The target is a sigma-70 family RNA polymerase sigma factor from a candidate-phylum bacterium, or possibly one domain of it. Sigma factors direct RNA polymerase to promoters.

Target sequence: MATTQFHSMNDTAPQNFDVDALVLRAQEGDKDAFARLYDHFFDRIYRYVYFRVAPSEVDDLVEIVFIKAWINLEKYEKRDVQFSAWVFKIAHNIVIDHRRSHRPLSEITEELEDSSEKAAPKVLTEKSMTSDLVREAVDHLKEPYRQVVTLKFLIGLSNTEIAEIMNEREGNVRVLQFRALKELKVLLQEKGVQPEFL

Starting binder, a 77-residue minibinder: DDEEKFYEVLDSANPPVGGIVIDYAKSGGSVKELLRVVKRILKSFFRDNTDDEDPEETEILIEAQLALAKAQYDFLQ

Computed backbone of the complex, before any changes:
Amino acid sequence: MATTQFHSMNDTAPQNFDVDALVLRAQEGDKDAFARLYDHFFDRIYRYVYFRVAPSEVDDLVEIVFIKAWINLEKYEKRDVQFSAWVFKIAHNIVIDHRRSHRPLSEITEELEDSSEKAAPKVLTEKSMTSDLVREAVDHLKEPYRQVVTLKFLIGLSNTEIAEIMNEREGNVRVLQFRALKELKVLLQEKGVQPEFL
Amino acid sequence: DDEEKFYEVLDSANPPVGGIVIDYAKSGGSVKELLRVVKRILKSFFRDNTDDEDPEETEILIEAQLALAKAQYDFLQ
């Protein structure tokens, strides 16, 4: 249903469904139009950041994504890129800059586990441990594999949207997806993660 | 129209499991049933859209996607 939002509302749709019309209004300084854009994209941007940074950092980085989108909105050109891809490019850059300034989530998690695992209790729930291990495995992927896995399988974007975000041809997006999934499986096996043991 | 939306989902190189996970989590389904459903969909997808020349590779791809689906389901809970 997310794809339907972008496809079915291109033309003469009401203002709350027409991303392009809201962008034009927001570019003229209409803060209510930008608030509608914020509401439309928040869930997907939040999930994107959530899977790529430490939980304590998520809220701040999501806010920075939308601040940067607002500040740079006058520079946005639809002929160059769809607005959704533009916002995700901003989100990507913010996450990459954050990682350069901070240790990756996987290194922080492993360091804490090492210091506390002398008597690692079985009281940790399987839900919490499995999800943390999967997030850690995704964090160990190199770019562009981490980007394509997140966009395709955790956010659910189409290959066309992903190709635009990543400046890749769709055929290359498919190749990256298969390679990234293969690498992810290796990382998950190394951590003992098996979906079927749940 | 519903059939065309179904083919649009399948026309991607891999079906958008994320949307399926979201719908299923909102309906209150269990993670075990979700993973069973997703696995069936993925097996059908690979059977219908690949030559089956590397069944080990297919299983790797399916298992990776199941792990991602579980992580997404857990986030939604």

The site is mostly helical, running from the target's Y46 and F51 across V134, F153 and L154 to F178, L181 and K185. The starting binder meets it mainly with helix 3. All structures and binding outcomes here are computed predictions, and none comes from an assay. Each mutant is built on and compared with the template, the best design so far. Substitutions are always in the binder.

## Mutant 1

Q: How do A67I and D74E, both in helix 3, affect the starting design?

A: Predicted binding is improved, and this mutant becomes the template. A67 only grazes target V134 and L188, whereas the larger I67 nestles against L188, V193 and P195. D74 rests against target K127, while the longer E74 hydrogen-bonds to T130 and the backbone of T130 and S131. Either substitution could help, and the pose also shifts.

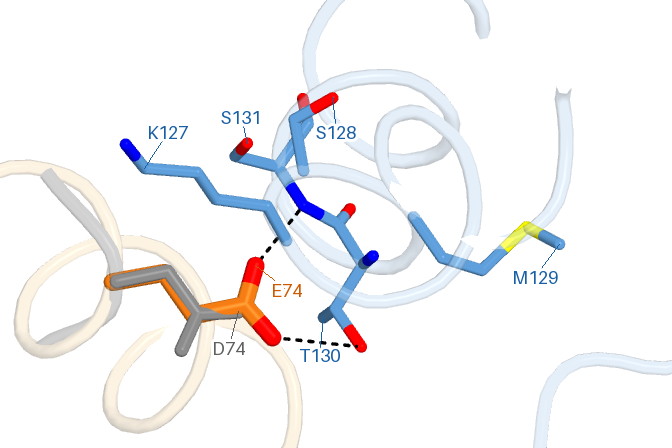
D74E beside target K127, T130 and S131, with the old side chain gray, the new one orange and target residues blue. These views use one predicted model apiece and draw its polar contacts as dashes; only those that persist from model to model count as bonds in the text.

## Mutant 2

Q: What follows from L10A and D11F in helix 1, with L68Y in helix 3?

A: Predicted affinity is far lower, and no reliable binding pose emerges. In the template, L68 lies among target V149, F153, L154 and L184, where tyrosine may be too bulky and polar. Phenylalanine cannot make D11's hydrogen bond to target N159. L10 has no consistent target contact at this stage.

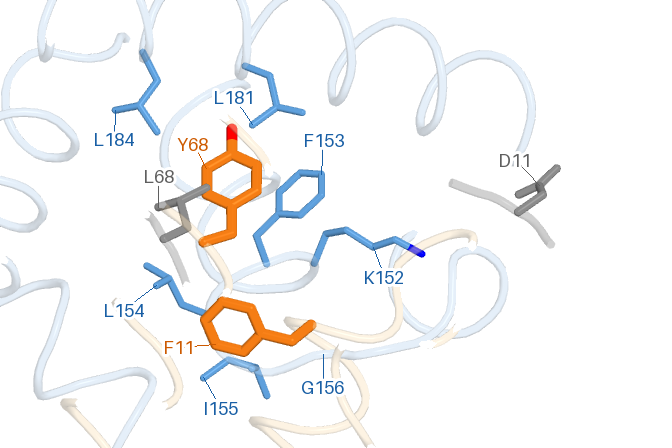
L68Y and D11F, overlaid on the template's pose, with target F153, L154, L181 and L184.

## Mutant 3

Q: What about G19I in helix 1, F45E in helix 2 and E53D in a loop?

A: Predicted affinity increases, and all three are carried forward. None of these positions keeps contact with the target before or after, though binder A64 now meets target L181. The contacts do not explain the gain well; replacing a flexible glycine might steady helix 1.

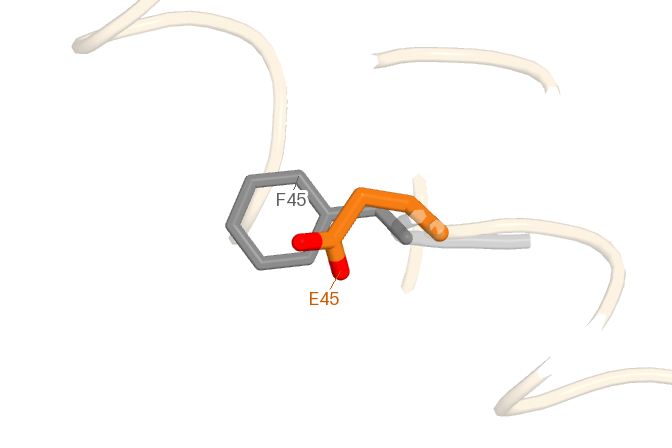
F45E, with no target residue close enough to draw.

## Mutant 4

Q: How does helix 3 respond to I67E, A71L and E74H?

A: Predicted binding is greatly reduced, with no dependable pose. Glutamate would bring charge to I67's nonpolar patch at target L188, V193 and P195. A71 fits among target F51, T130, S131 and V134, possibly leaving no room for leucine. Histidine may miss E74's hydrogen bonds. Any of these could account for the loss.

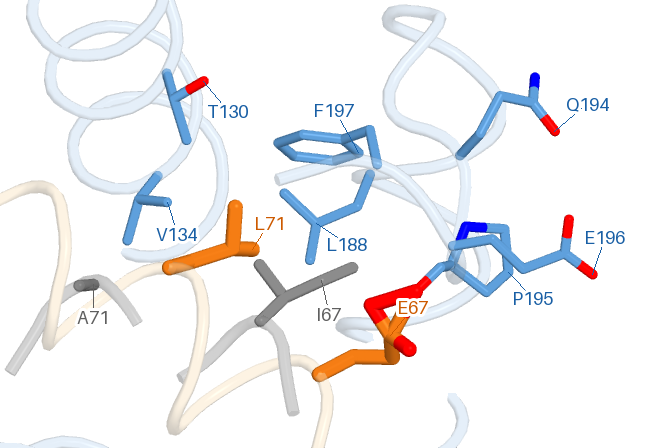
A71L and I67E with target T130, V134, L188 and P195.

## Mutant 5

Q: What happens with Q72F and E74S, near the end of helix 3?

A: Predicted affinity decreases sharply, and the complex cannot be modelled with confidence. Both template residues hydrogen-bond to the target backbone, Q72 at L154 and E74 at T130 and S131. A phenylalanine side chain cannot do this, and serine is probably too short.

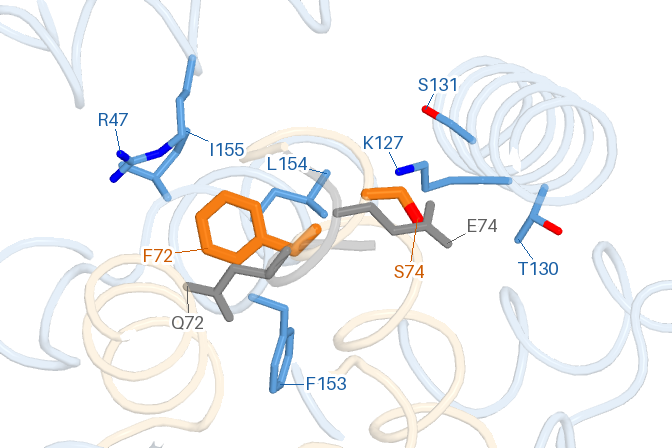
Q72F and E74S with target R47, T130, S131 and L154.

## Mutant 6

Q: What do L61A and F75Y do in helix 3?

A: Predicted affinity is much lower. A61 still touches target F178 and L181, but offers less nonpolar surface than leucine. Y75 keeps F75's contacts with target Y46, R47 and Y50 and adds F51. In binder helix 1, Y7, L10 and N14 lose contact with target V175, F178 and F153, respectively. Shrinking L61 may undermine the packing around F178.

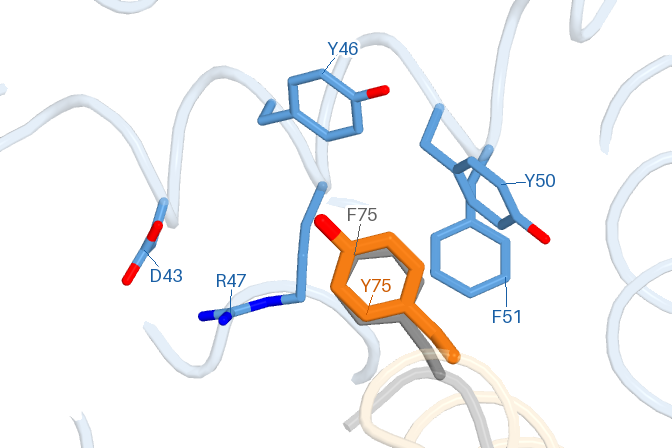
F75Y with target Y46, R47, Y50 and F51.

## Mutant 7

Q: What results from L10H in helix 1, with A64L and K70L in helix 3?

A: Predicted binding is strongly reduced, and no convincing pose remains. L10 by now leans on target F153 and F178, a nonpolar setting that may disfavor histidine. A64 sits against target L181 and K185, where leucine could crowd the interface. Leucine also shortens and neutralizes K70, which lies along target T130 and L198.

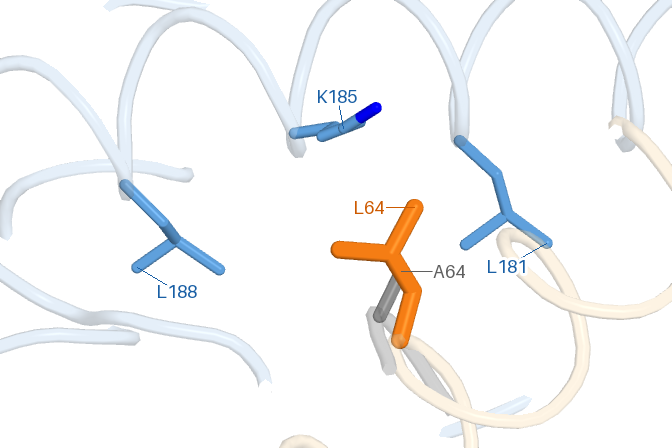
A64L with target L181, K185 and L188.

## Mutant 8

Q: How do K70R and L76V in helix 3 fare?

A: Predicted affinity decreases steeply. R70 keeps lysine's charge and its contact with target T130, but loses L198. Neither L76 nor V76 holds a target contact. Binder L10, N14 and L66 also part from target F178, F153 and P195, respectively, while I22 gains R47. Arginine's broader tip or valine's weaker helix preference might disturb the fit.

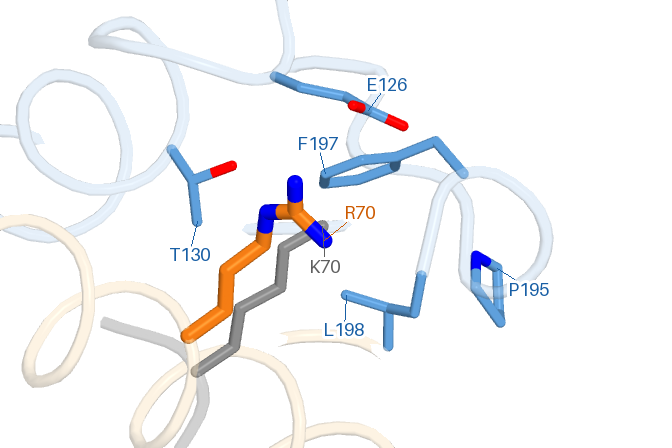
K70R with target T130, P195 and L198.

## Mutant 9

Q: What is the effect of Y7N and V21A in helix 1, with E74D in helix 3?

A: Predicted affinity is far lower. Y7 covers target R174, V175 and F178, contacts the small N7 loses. D74 only brushes target E126, K127 and T130, apparently too short for E74's hydrogen bonds. Position 21 stays off the interface. The pose shifts, with binder E3, F6 and L10 leaving target F178 and the later part of helix 1 meeting F153 and G156.

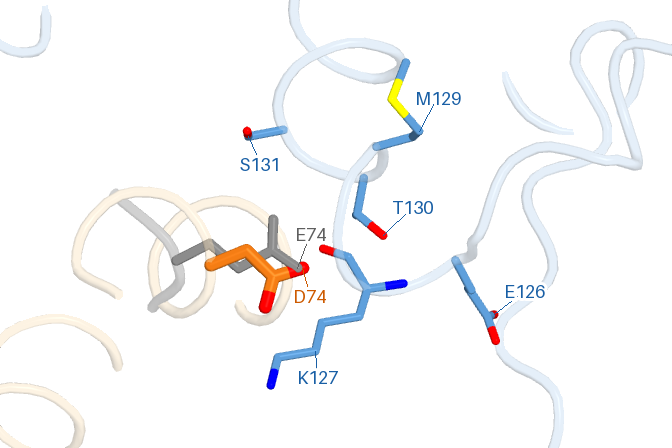
E74D with target E126, K127, T130 and S131.

## Mutant 10

Q: What happens when E63D accompanies F75Y in helix 3?

A: Predicted binding is improved, giving a new template. D63 lacks E63's salt bridge to target K185, but still touches it and gains P195. Y75 again adds target F51 to its mostly aromatic neighbors, and binder L10 gains target L181. Since F75Y is tolerated here, L61A is the likelier cause of mutant 6's loss.

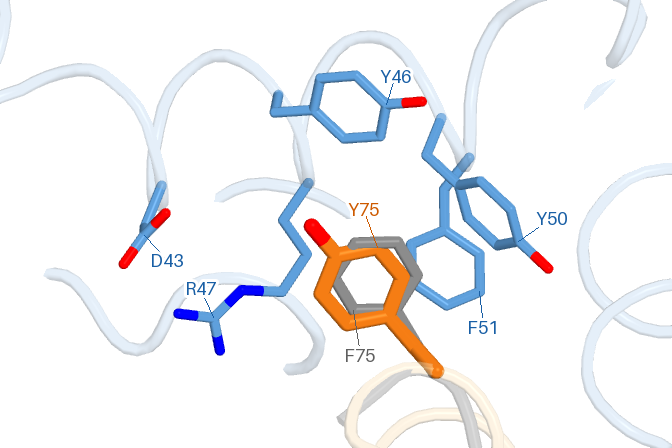
F75Y with target Y46, R47, Y50 and F51.

## Mutant 11

Q: What comes of P16R in helix 1, with Q65L and L66I in helix 3?

A: Predicted affinity is higher, and all three enter the template. Q65 touches target L181, while L65 also reaches F153, plausibly a better match for this nonpolar surface. I66 keeps leucine's contact with target P195. Position 16 stays off the interface, though removing proline may favor the helix.

Hydrogen bonds also rearrange. Binder Q72 trades the backbone of target L154 for that of F153 and the side chain of R47. Binder N14 gains the target's K152 backbone, while binder D11 loses target Q177.

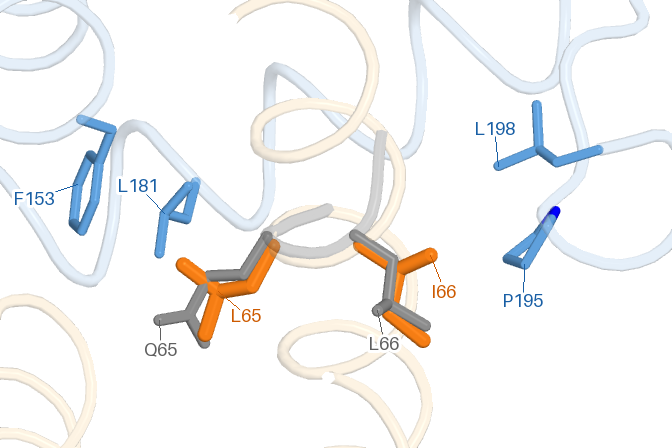
Q65L and L66I with target F153, L181 and P195.

## Mutant 12

Q: How do I20A and I22L in helix 1 combine with F46H in helix 2?

A: Predicted binding is greatly reduced, leaving no trustworthy pose. None of the three template residues consistently touches the target, so contacts do not explain this. These nonpolar side chains may support the binder's own fold.

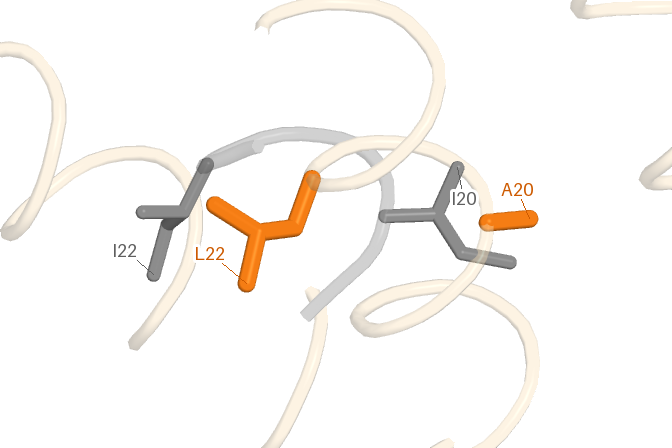
I22L and I20A, overlaid on the template's pose, with no target residue close enough to draw.

## Mutant 13

Q: What if F46H is paired with K39R, also in helix 2?

A: Predicted affinity decreases markedly. Unlike K39, R39 skims target P195 and L198, while position 46 stays clear of the target. Other contacts reshuffle, with binder L10 moving from target F178 to F153, D63 leaving K185 and Q72 losing its bond to R47. F46H is shared with mutant 12, suggesting a structural role for phenylalanine, though it is never tested alone.

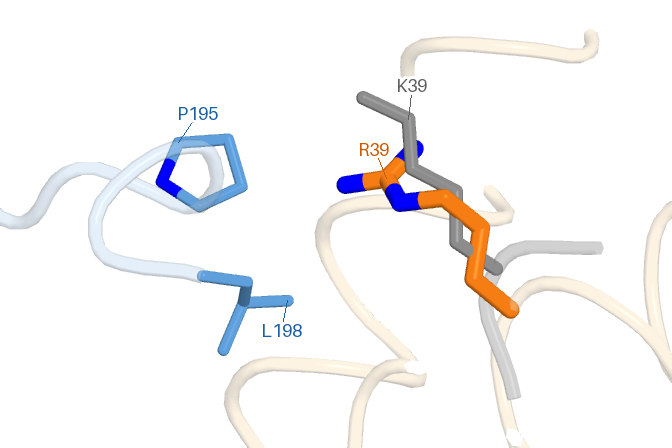
K39R with target P195 and L198.

## Mutant 14

Q: What do L68I and Q72E change in helix 3?

A: Predicted affinity is much lower. I68 keeps leucine's contacts with target F153 and L184 but loses L154. E72 forms a salt bridge with target R47, yet gives up Q72's contact with L154 and hydrogen bond to the F153 backbone. Binder E3 also leaves target F178 and R179. Leucine's shape may matter, as may glutamine's ability to donate a hydrogen bond, which charged glutamate lacks.

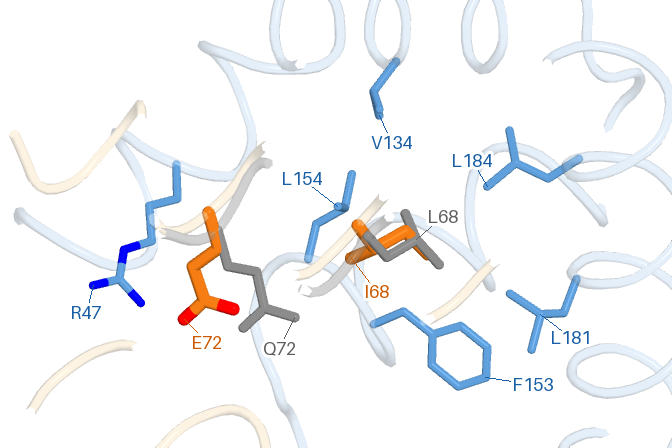
L68I and Q72E with target R47, F153, L154 and L184.

## Mutant 15

Q: How do L65F and I66Y in helix 3 compare with the template?

A: Predicted binding is severely reduced, and no credible pose is found. L65 fits against target F153 and L181, and I66 against P195. Aromatic rings may be too large for one or both spaces.

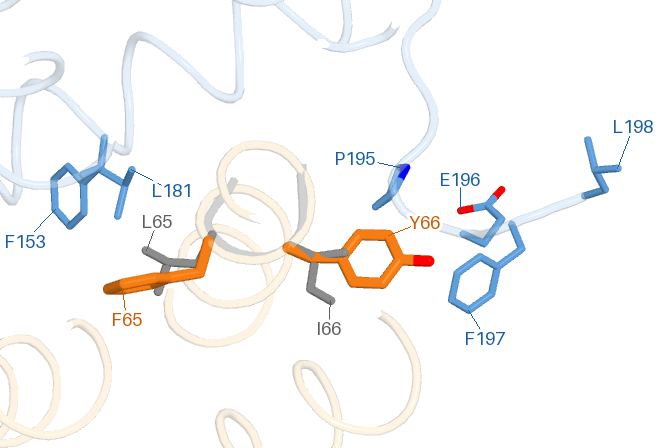
L65F and I66Y with target F153, L181, P195 and L198.

## What the target wants

Mutant 11 is the best design overall, with a confidently modelled interface and far higher predicted affinity than the start. It carries P16R, G19I, F45E, E53D, E63D, Q65L, L66I, A67I, D74E and F75Y.

Final sequence: DDEEKFYEVLDSANPRVGIIVIDYAKSGGSVKELLRVVKRILKSEFRDNTDDDDPEETEILIDALIILAKAQYEYLQ

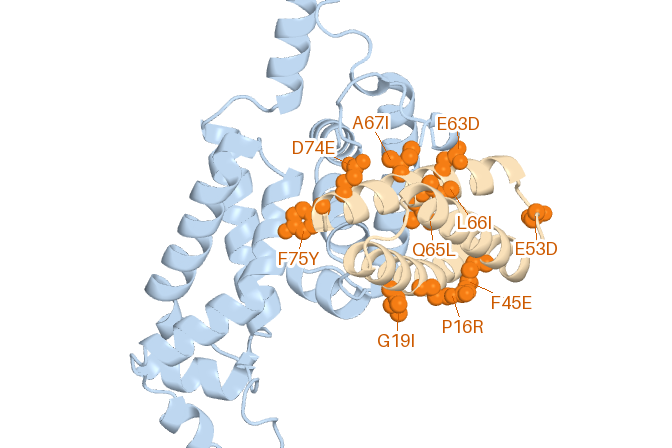
The final complex, with the target pale blue, the binder pale orange and side chains that differ from the start as orange spheres.

Because substitutions come in groups, preferences at single positions are inferences. The predictions favor an aliphatic face on binder helix 3, with L61, L65 and L68 covering target F178, L181, F153 and L154, and I66 and I67 beside P195. Positions 64 and 71 appear best kept small, while an aromatic residue at 75 suits target Y46, Y50 and F51.

The favored polar anchors are binder Q72, bonding to target R47 and the F153 backbone, and E74, long enough to reach T130 and S131, with lysine retained at 70. From helix 1, Y7 and L10 supply nonpolar cover for target F178, while D11 pairs with R174 and N159.

The predictions argue against added bulk at binder positions 64, 65, 66, 68 and 71, charge at 67, shorter side chains at 7, 61 and 74, and loss of the hydrogen-bond donor at 72. They also favor keeping nonpolar residues such as I20 and F46, which may hold the binder's fold together.